Researcher: The target is a HAD-IB family phosphatase from the Bacteroidota/Chlorobiota group: MSGELTYTVFTDFDGTVALRDVGDAMFERFGDVPACAAAFDAYRRGEIDARQCWERGFATMRPVSRGEFLRFTEEHRVDDSFPAFAEYCAGLGIPVTVLSDGFDAYIGPILERAGFSSLPRYSNELEFRPDGTAAPRFPYTDAECRRCANCKRNHLLTRSHDGQVIVYIGDGVSDRCPAQYADIVFAKDALVPFCETHNITFHRFGTFGDVLSRFRSIVETERPKKRRTADLARKDIFIGE

The starting design is a 64-residue minibinder: NKELERRFKRFLRIQKRNEESEKYLRSFAEELSDEEMEQFIDFLRSKGEDEVAAIVEEILEERR

Here is the predicted structure of the unmutated complex.
């Protein structure tokens, strides 16, 4: 007898859970903005990969103490409606996982101040050396795809199972890949036109209040169901069995 | 049972593409029950992945 499908939620952090792109703000505060922009342009042109892009950005940063960095993170908050969304999911046993190509050094403190110390999250890692310089580490690489330093698709695929309807919430270029593998997509900003041109059904949102309103309606009034093209895409990973 | 095996196959394929650390493996294993982890170890050994299996075995021992 087949079991009922459950839900699992994956969400981007910068510009999605966090009100702003904190990674950009970090380089604006501590880095060389023109040099960071040049590195990002080279990345967009395909001349360097995501890890090289991050490494170049961090190479421009002045030394920063741990205390100064933490004070920087205090300038950033989660979406005012994210706690209500997260609490709704938790009350129904629906996992919420943060997937970010950003860095633990700011993601952790921002989530912890918002009351989400235990929220699962997978990101790149930032190490501060004794002299105050910062070095990135990339524990979740993919040898065959270097478009991102932290492959959100791989997390989505390995941290879910066939009994789940996969929800993805995002706003940017790094969310394009995982959106193709999700059953329910909430999109804003640059992710919207991508979904439109790739025929990915999505729900537009501005805040997590919009996400909560729509998701509550889906969960409470509709039968859980997968999106066929996403389900097939997830299964295609195993063609070489 | 078949669902769990599909999860293991998916994970193993993706883990082999990871260049940098065993951290991905540990985070996946942490989501498994003790029984599921034992099945994962057996699965890995059946695929000739003895080094990965040993790491998972160590994680299970640490948890007990």
């Amino acid at each position: 007898m087949s079991g009922e499908l459950t839900y699992t939620v994956f969400t981007d952090f910068d510009g999605t859970v966090a009100l702003r792109d904190v990674g950009d703000a970090m380089f604006e505060r501590f880095g060389d903005v023109p040099a960071c922009a040049a590195a990002f342009d080279a990345y967009r042109r395909g001349e360097i990969d995501a890890r090289q892009c991050w490494e170049r950005g961090f190479a421009t940063m002045r030394p920063v103490s741990r205390g100064e960095f933490l004070r920087f993170t205090e300038e950033h908050r989660v979406d005012d409606s994210f706690p209500a969304f997260a609490e709704y999911c938790a009350g129904l046993g629906i996992p919420v996982t943060v997937l970010s190509d950003g860095f633990d050094a700011y993601i952790g403190p921002i989530l912890e101040r918002a009351g989400f110390s235990s929220l699962p999250r997978y990101s790149n890692e930032l190490e501060f050396r004794p002299d105050g310089t910062a070095a990135p580490r990339f524990p979740y690489t993919d040898a065959e795809c270097r478009r991102c330093a932290n492959c959100k698709r791989n997390h989505l695929l390995t941290r879910s199972h066939d009994g789940q309807v996969i929800v993805y919430i995002g706003d940017g270029v790094s969310d394009r890949c995982p959106a193709q593998y999700a059953d329910i997509v909430f999109a804003k900003d640059a992710l919207v036109p991508f979904c439109e041109t790739h025929n990915i059904t999505f729900h537009r949102f501005g805040t997590f209040g919009d996400v909560l309103s729509r998701f509550r309606s889906i969960v409470e009034t509709e039968r859980p169901k997968k999106r066929r093209t996403a389900d097939l895409a997830r299964k295609d990973i195993f063609i070489g069995e | 049972n078949k669902e769990l095996e599909r999860r293991f196959k998916r994970f193993l394929r993706i883990q082999k593409r990871n260049e940098e650390s065993e951290k991905y493996l540990r985070s996946f294993a942490e989501e498994l029950s003790d029984e599921e982890m034992e099945q994962f170890i057996d699965f890995l050994r059946s695929k000739g992945e003895d080094e990965v299996a040993a790491i998972v075995e160590e994680i299970l021992e640490e948890r007990r």

Where does it sit?

Modeller: Its first two helices and their connecting loop cover the target helix carrying Asn154, Leu157 and Thr158, plus loops around Pro139, Asp162 and Phe238. Every structure, and every gain, loss or lack of change, is a computational estimate rather than a measurement.

Researcher: Call the best design so far the parent. Does Ile14→Leu/Glu19→Trp push its affinity up or down?

Modeller: Far down, by prediction, with no reliable binding pose. The parent's Ile14 rests on target Asn154, Leu157 and Thr158, while its Glu19 forms salt bridges with target Arg51 and Arg146. Tryptophan removes that charge and leucine branches differently, so either could be responsible.

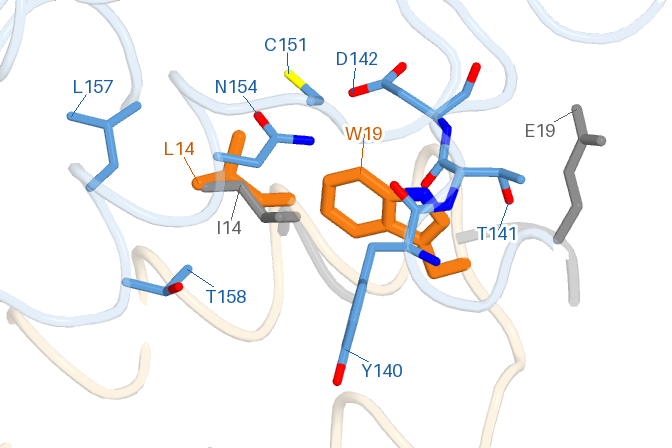
Ile14→Leu/Glu19→Trp on the parent's pose near target Thr141, Asn154 and Leu157, with old side chains gray, new ones orange and target residues blue. Here and below, any dashes link polar atoms that lie close in one sampled model; the description keeps to bonds found in a majority of the models.

Researcher: Suppose Arg7→Glu/Glu20→Trp/Lys23→Leu/Ser27→Glu were introduced. What would happen to binding?

Modeller: It is predicted to weaken greatly, and no placement is convincing. Leucine cannot keep binder Lys23's salt bridge to target Glu125, and the other swaps alter residues touching target His161, Pro139 and Arg159. Their effects can't be separated.

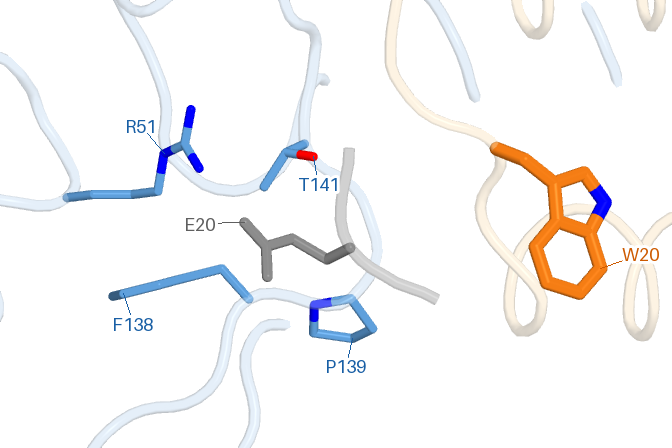
Glu20→Trp on the parent's pose, near target Phe138 and Pro139.

Researcher: Tell me what Arg10→His/Phe11→Leu does to affinity.

Modeller: It lowers the predicted affinity. Binder Arg10 hydrogen-bonds to the backbone of target Leu157, lies against Leu157 and Phe238, and pairs with Asp162. Histidine keeps only the Leu157 packing, probably for lack of reach and charge. Binder Leu11 still meets target Thr158, as phenylalanine does.

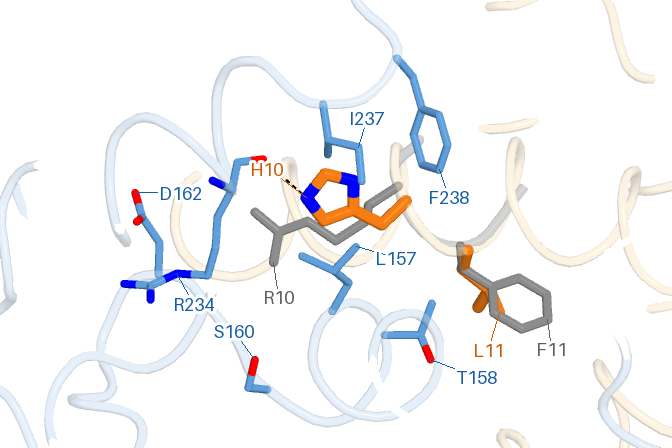
Arg10→His/Phe11→Leu beside target Leu157, Thr158, Asp162 and Phe238.

Researcher: Does Lys23→Arg/Ser27→Leu strengthen the binder's hold?

Modeller: No, modelled binding gets weaker. Arginine keeps the bridge to target Glu125 but lies near the similarly charged Arg137. Leucine trades serine's hydrogen bond to target Arg159 for packing against Tyr122 and Tyr140. Binder Glu19 also loses two polar contacts.

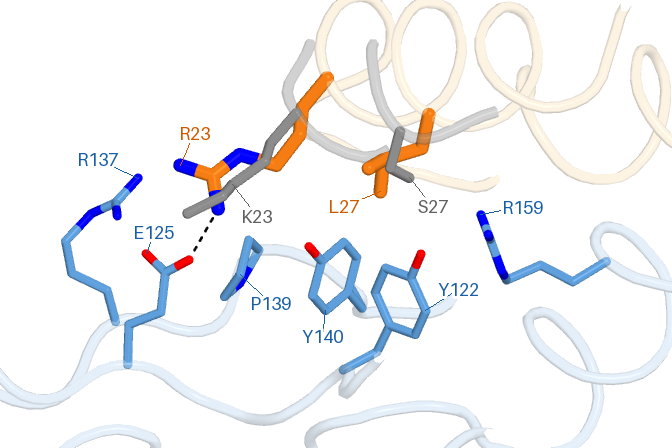
Lys23→Arg/Ser27→Leu among target Tyr122, Glu125, Arg137 and Arg159.

Researcher: In your opinion, does Glu3→Asn/Arg10→Leu move affinity up or down?

Modeller: Sharply down, as computed. Binder Asn3 only grazes target Asp162, which Glu3 lies against. Leucine fits against target Leu157, Ile237 and Phe238 but offers neither arginine's hydrogen bond nor its charge, suggesting that nonpolar contact alone is insufficient there.

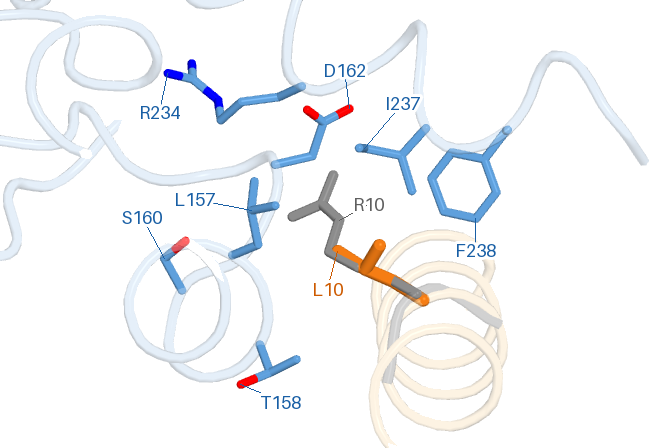
Arg10→Leu near target Leu157, Ile237 and Phe238.

Researcher: What would happen with Arg6→Lys/Glu19→Gly/Lys23→Arg/Tyr24→Phe?

Modeller: Binding would be expected to weaken. Lysine fails to keep the salt bridge to target Asp162, and glycine retains none of binder Glu19's contacts. Phenylalanine preserves the ring's packing but, lacking a hydroxyl, drops the hydrogen bonds to target Asn154 and Thr158.

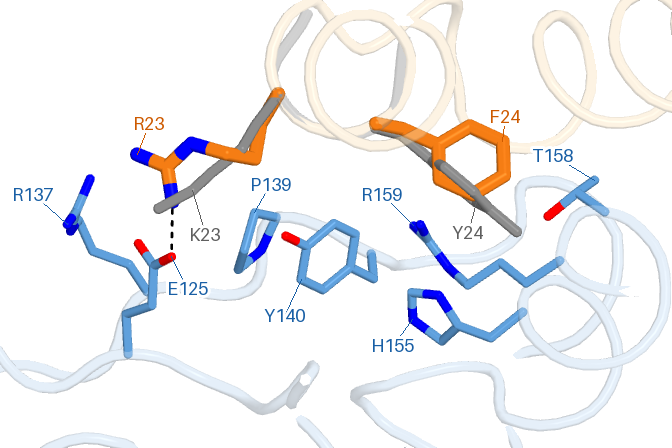
Lys23→Arg/Tyr24→Phe beside target Glu125, Tyr140, His155 and Thr158.

Researcher: Tell me how Glu3→Gln/Arg13→Glu/Glu19→Met/Glu20→Leu affects affinity.

Modeller: It lowers it greatly in the prediction. Binder Arg13's hydrogen bond to the backbone of target Ile237 disappears. In the binder's loop, Met19 finds no lasting partner and Leu20 leaves target Pro139. Greasy side chains may suit that loop poorly, given the target arginines nearby.

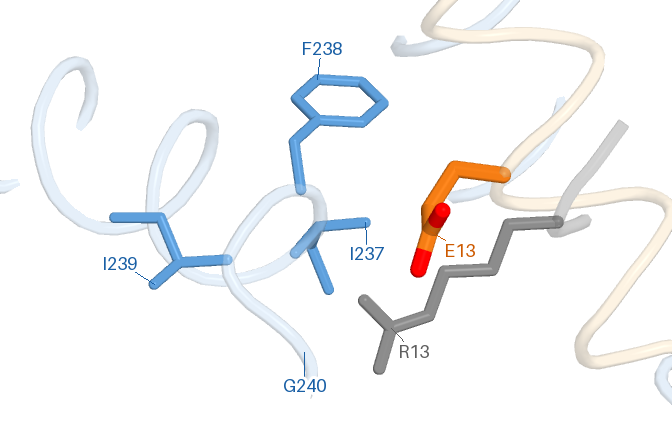
Arg13→Glu next to target Ile237 and Phe238.

Researcher: Does Arg13→Met/Ile14→Asn/Lys23→His/Ser27→Asp tighten binding?

Modeller: No, predicted binding is far weaker, and the mutant has no dependable pose. Asparagine puts a polar amide where isoleucine covers target Leu157. Methionine cannot donate arginine's hydrogen bond, and mostly neutral histidine is probably a poor partner for target Glu125.

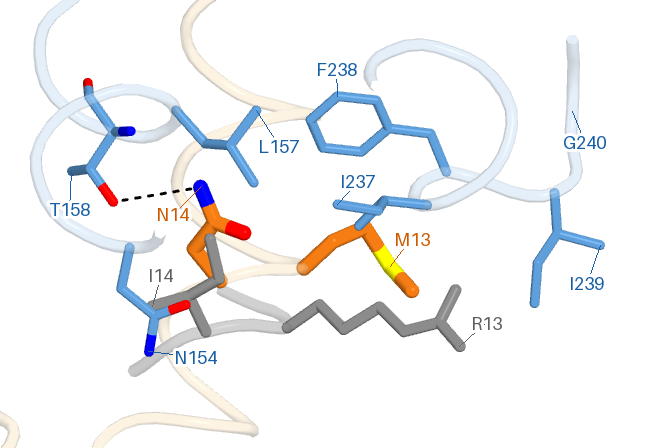
Arg13→Met/Ile14→Asn near target Asn154, Leu157 and Ile237.

Researcher: Which way does Arg6→Lys/Arg7→His push affinity?

Modeller: Steeply down, the prediction says. Binder Lys6 again misses the bridge to target Asp162, perhaps needing arginine's longer, forked tip. Histidine exchanges packing against target His161 for a hydrogen bond to the Ser160 backbone. Further along the binder helix, Phe11 and Arg13 lose contacts too.

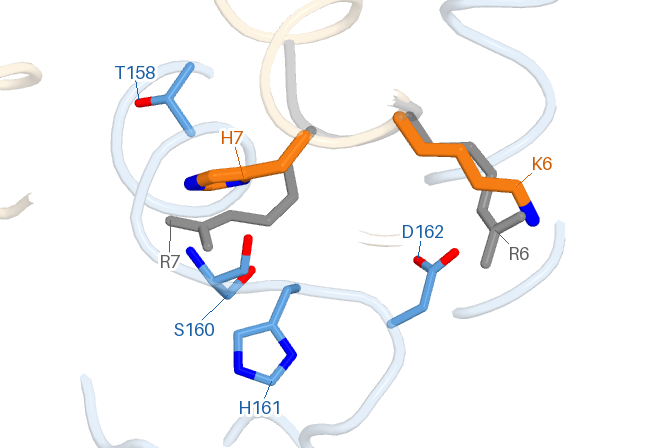
Arg6→Lys/Arg7→His beside target Ser160, His161 and Asp162.

Researcher: Suppose the binder carried Asn18→Gln/Tyr24→Phe/Phe28→Tyr/Asp34→Glu. How would it bind?

Modeller: Better, by prediction, so this mutant becomes the parent. The contacts don't readily explain why. Glutamine gives up a hydrogen bond to target Pro139, and phenylalanine loses tyrosine's two while staying against target Tyr140 and Thr158. Binder Tyr28 only brushes the target, Glu34 has no regular contact, and Glu19 now bonds backbone to backbone with target Thr141. The hydroxyl at binder position 24 seems dispensable, but no single swap earns the credit.

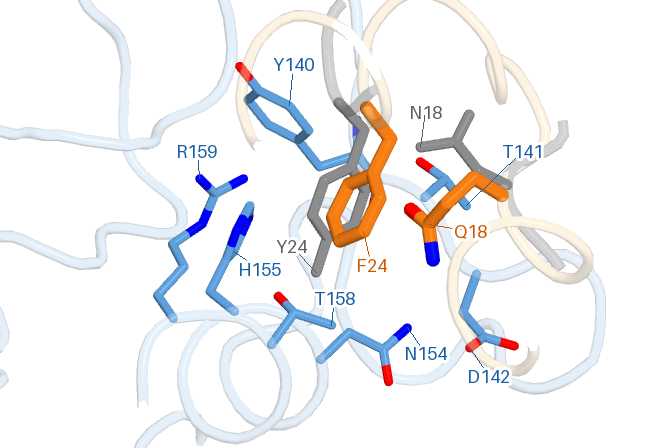
Asn18→Gln/Tyr24→Phe among target Tyr140, Asn154 and Thr158.

Researcher: What does Lys9→Tyr/Phe11→Ser/Glu19→His/Lys23→Gln do to this parent's affinity?

Modeller: It cuts the computed affinity severely, leaving no trustworthy pose. The swaps remove the charges that pair with target Arg51, Arg146 and Glu125, along with a ring resting on Thr158. Losing several attachments together is a plausible cause.

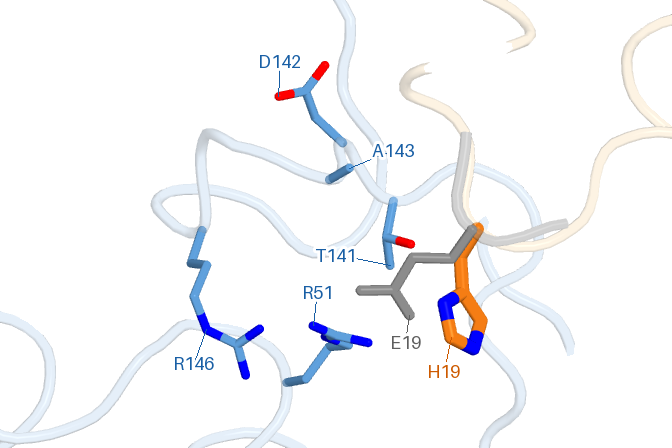
Glu19→His near target Arg51, Thr141 and Arg146.

Researcher: Does Glu20→Asp/Ile59→Val strengthen the hold on the target?

Modeller: Yes, predicted binding strengthens, and both swaps join the parent. Binder Asp20 stays against target Pro139 and adds a backbone-to-backbone hydrogen bond with it. Binder Arg10 and Arg13 gain bonds to the backbones of target Arg234 and Phe238, although Arg10's bridge to target Asp162 and Glu19's to target Arg146 go. The shorter aspartate may seat the loop better, but valine, while off the interface, could contribute indirectly.

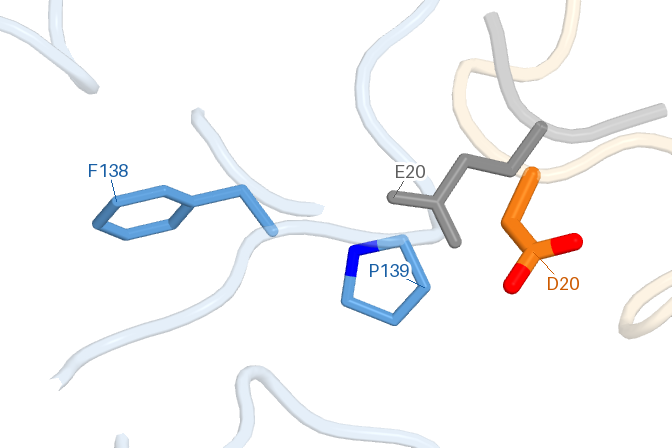
Glu20→Asp beside target Phe138 and Pro139.

Researcher: Does Met37→Leu/Arg63→Ala send affinity up or down?

Modeller: Neither, it seems from the prediction, so the parent stays. These positions lie in the binder's third and fourth helices and make no persistent contact with the target before or after.

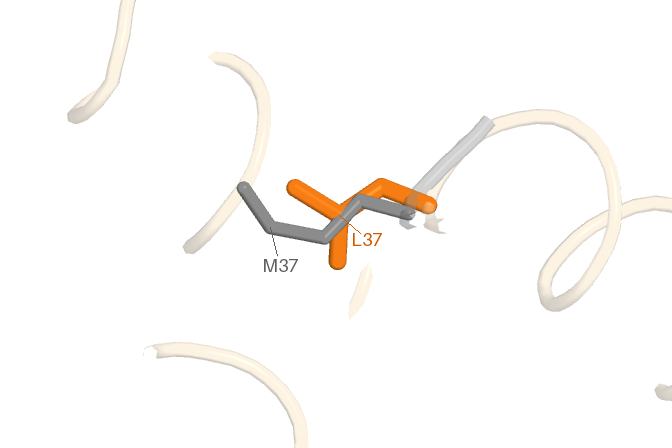
Met37→Leu, with no target residue close enough to draw.

Researcher: If Phe11→Gln/Ile14→Tyr/Glu19→Asn/Phe24→Lys went in, what would follow?

Modeller: Much weaker binding is expected, with no credible placement. Binder Phe11, Ile14 and Phe24 form a nonpolar patch around target Thr158. An amide, a bulkier ring and a charge probably disrupt it, while asparagine forfeits the salt bridge to target Arg51.

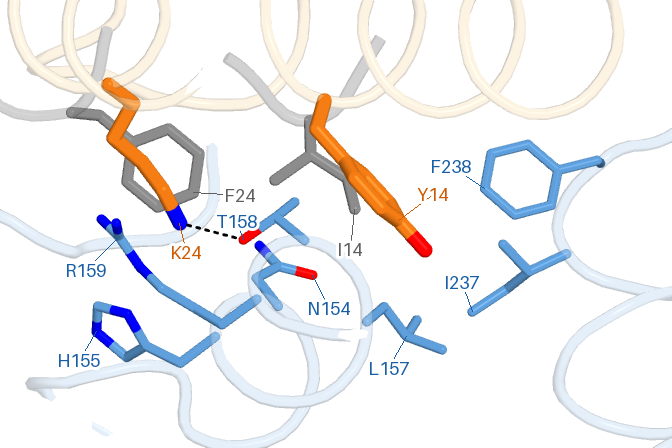
Ile14→Tyr/Phe24→Lys near target His155, Leu157, Thr158 and Phe238.

Researcher: Tell me the effect of Arg6→Trp/Arg7→Ile/Arg10→Gln/Glu31→Val on affinity.

Modeller: It drops a long way in the prediction, and the pose becomes uncertain. Three arginines vanish from the helix facing target Leu157, His161 and Asp162. Valine also cannot reproduce binder Glu31's hydrogen bond to target Tyr122 or its salt bridge with Arg159.

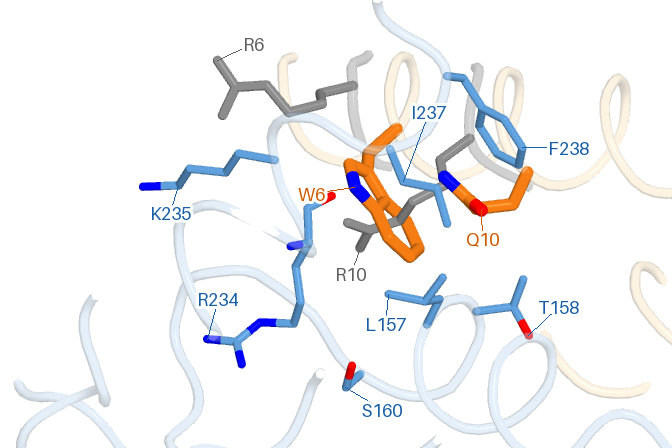
Arg6→Trp/Arg10→Gln on the parent's pose, near target Leu157, Arg234 and Phe238.

Researcher: Does Arg7→Gln/Tyr28→Ser give a firmer grip?

Modeller: No, computed binding weakens. Glutamine keeps the contact with target His161 and adds a hydrogen bond to Asp162, but serine scarcely reaches target Thr158, where tyrosine packs. Binder Arg10 also loses its bond to target Leu157. Those losses may outweigh the gain.

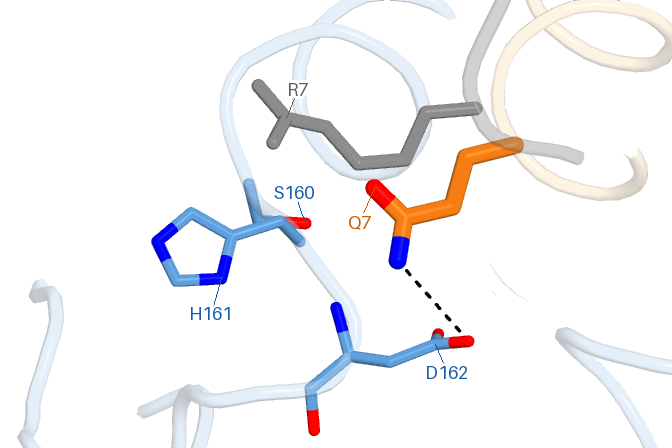
Arg7→Gln beside target Ser160, His161 and Asp162.

Researcher: Which design comes out best overall?

Modeller: The one carrying Asn18→Gln/Glu20→Asp/Tyr24→Phe/Phe28→Tyr/Asp34→Glu/Ile59→Val, which has a confidently modelled interface and better predicted binding than the start: NKELERRFKRFLRIQKRQEDSEKFLRSYAEELSEEEMEQFIDFLRSKGEDEVAAIVEEVLEERR

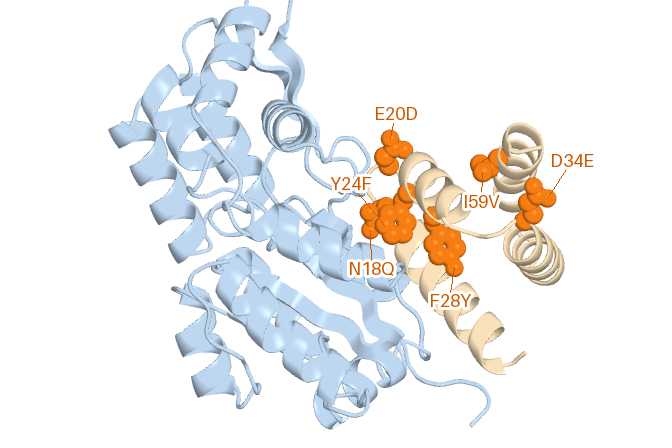
The final complex, target pale blue and binder pale orange, with side chains that differ from the start as orange spheres.

Researcher: So what does this target want from a binder?

Modeller: The swaps come in groups, so each position's role is an inference. The predictions favor a nonpolar centre, with binder Phe11, Ile14, Phe24 and an aromatic residue at 28 gathered around target Thr158. On the first helix they favor arginines: Arg6 for target Asp162, Arg7 for target His161, and Arg10 and Arg13 to bond to the target's backbone while lying against its Phe238.

In the binder's loop they favor Glu19 facing target Arg51, flanked by Gln18, now bonded to target Asn154, and a short Asp20 against target Pro139. On the second helix, Lys23 complements target Glu125, while Ser27 and Glu31 supply polar partners for target Arg159.

They disfavor mutants that shorten those arginines, neutralize binder Glu19 or Lys23, reshape Ile14, or replace the central rings with serine, glutamine or lysine. Even conservative swaps, such as arginine to lysine at binder position 6, deserve caution.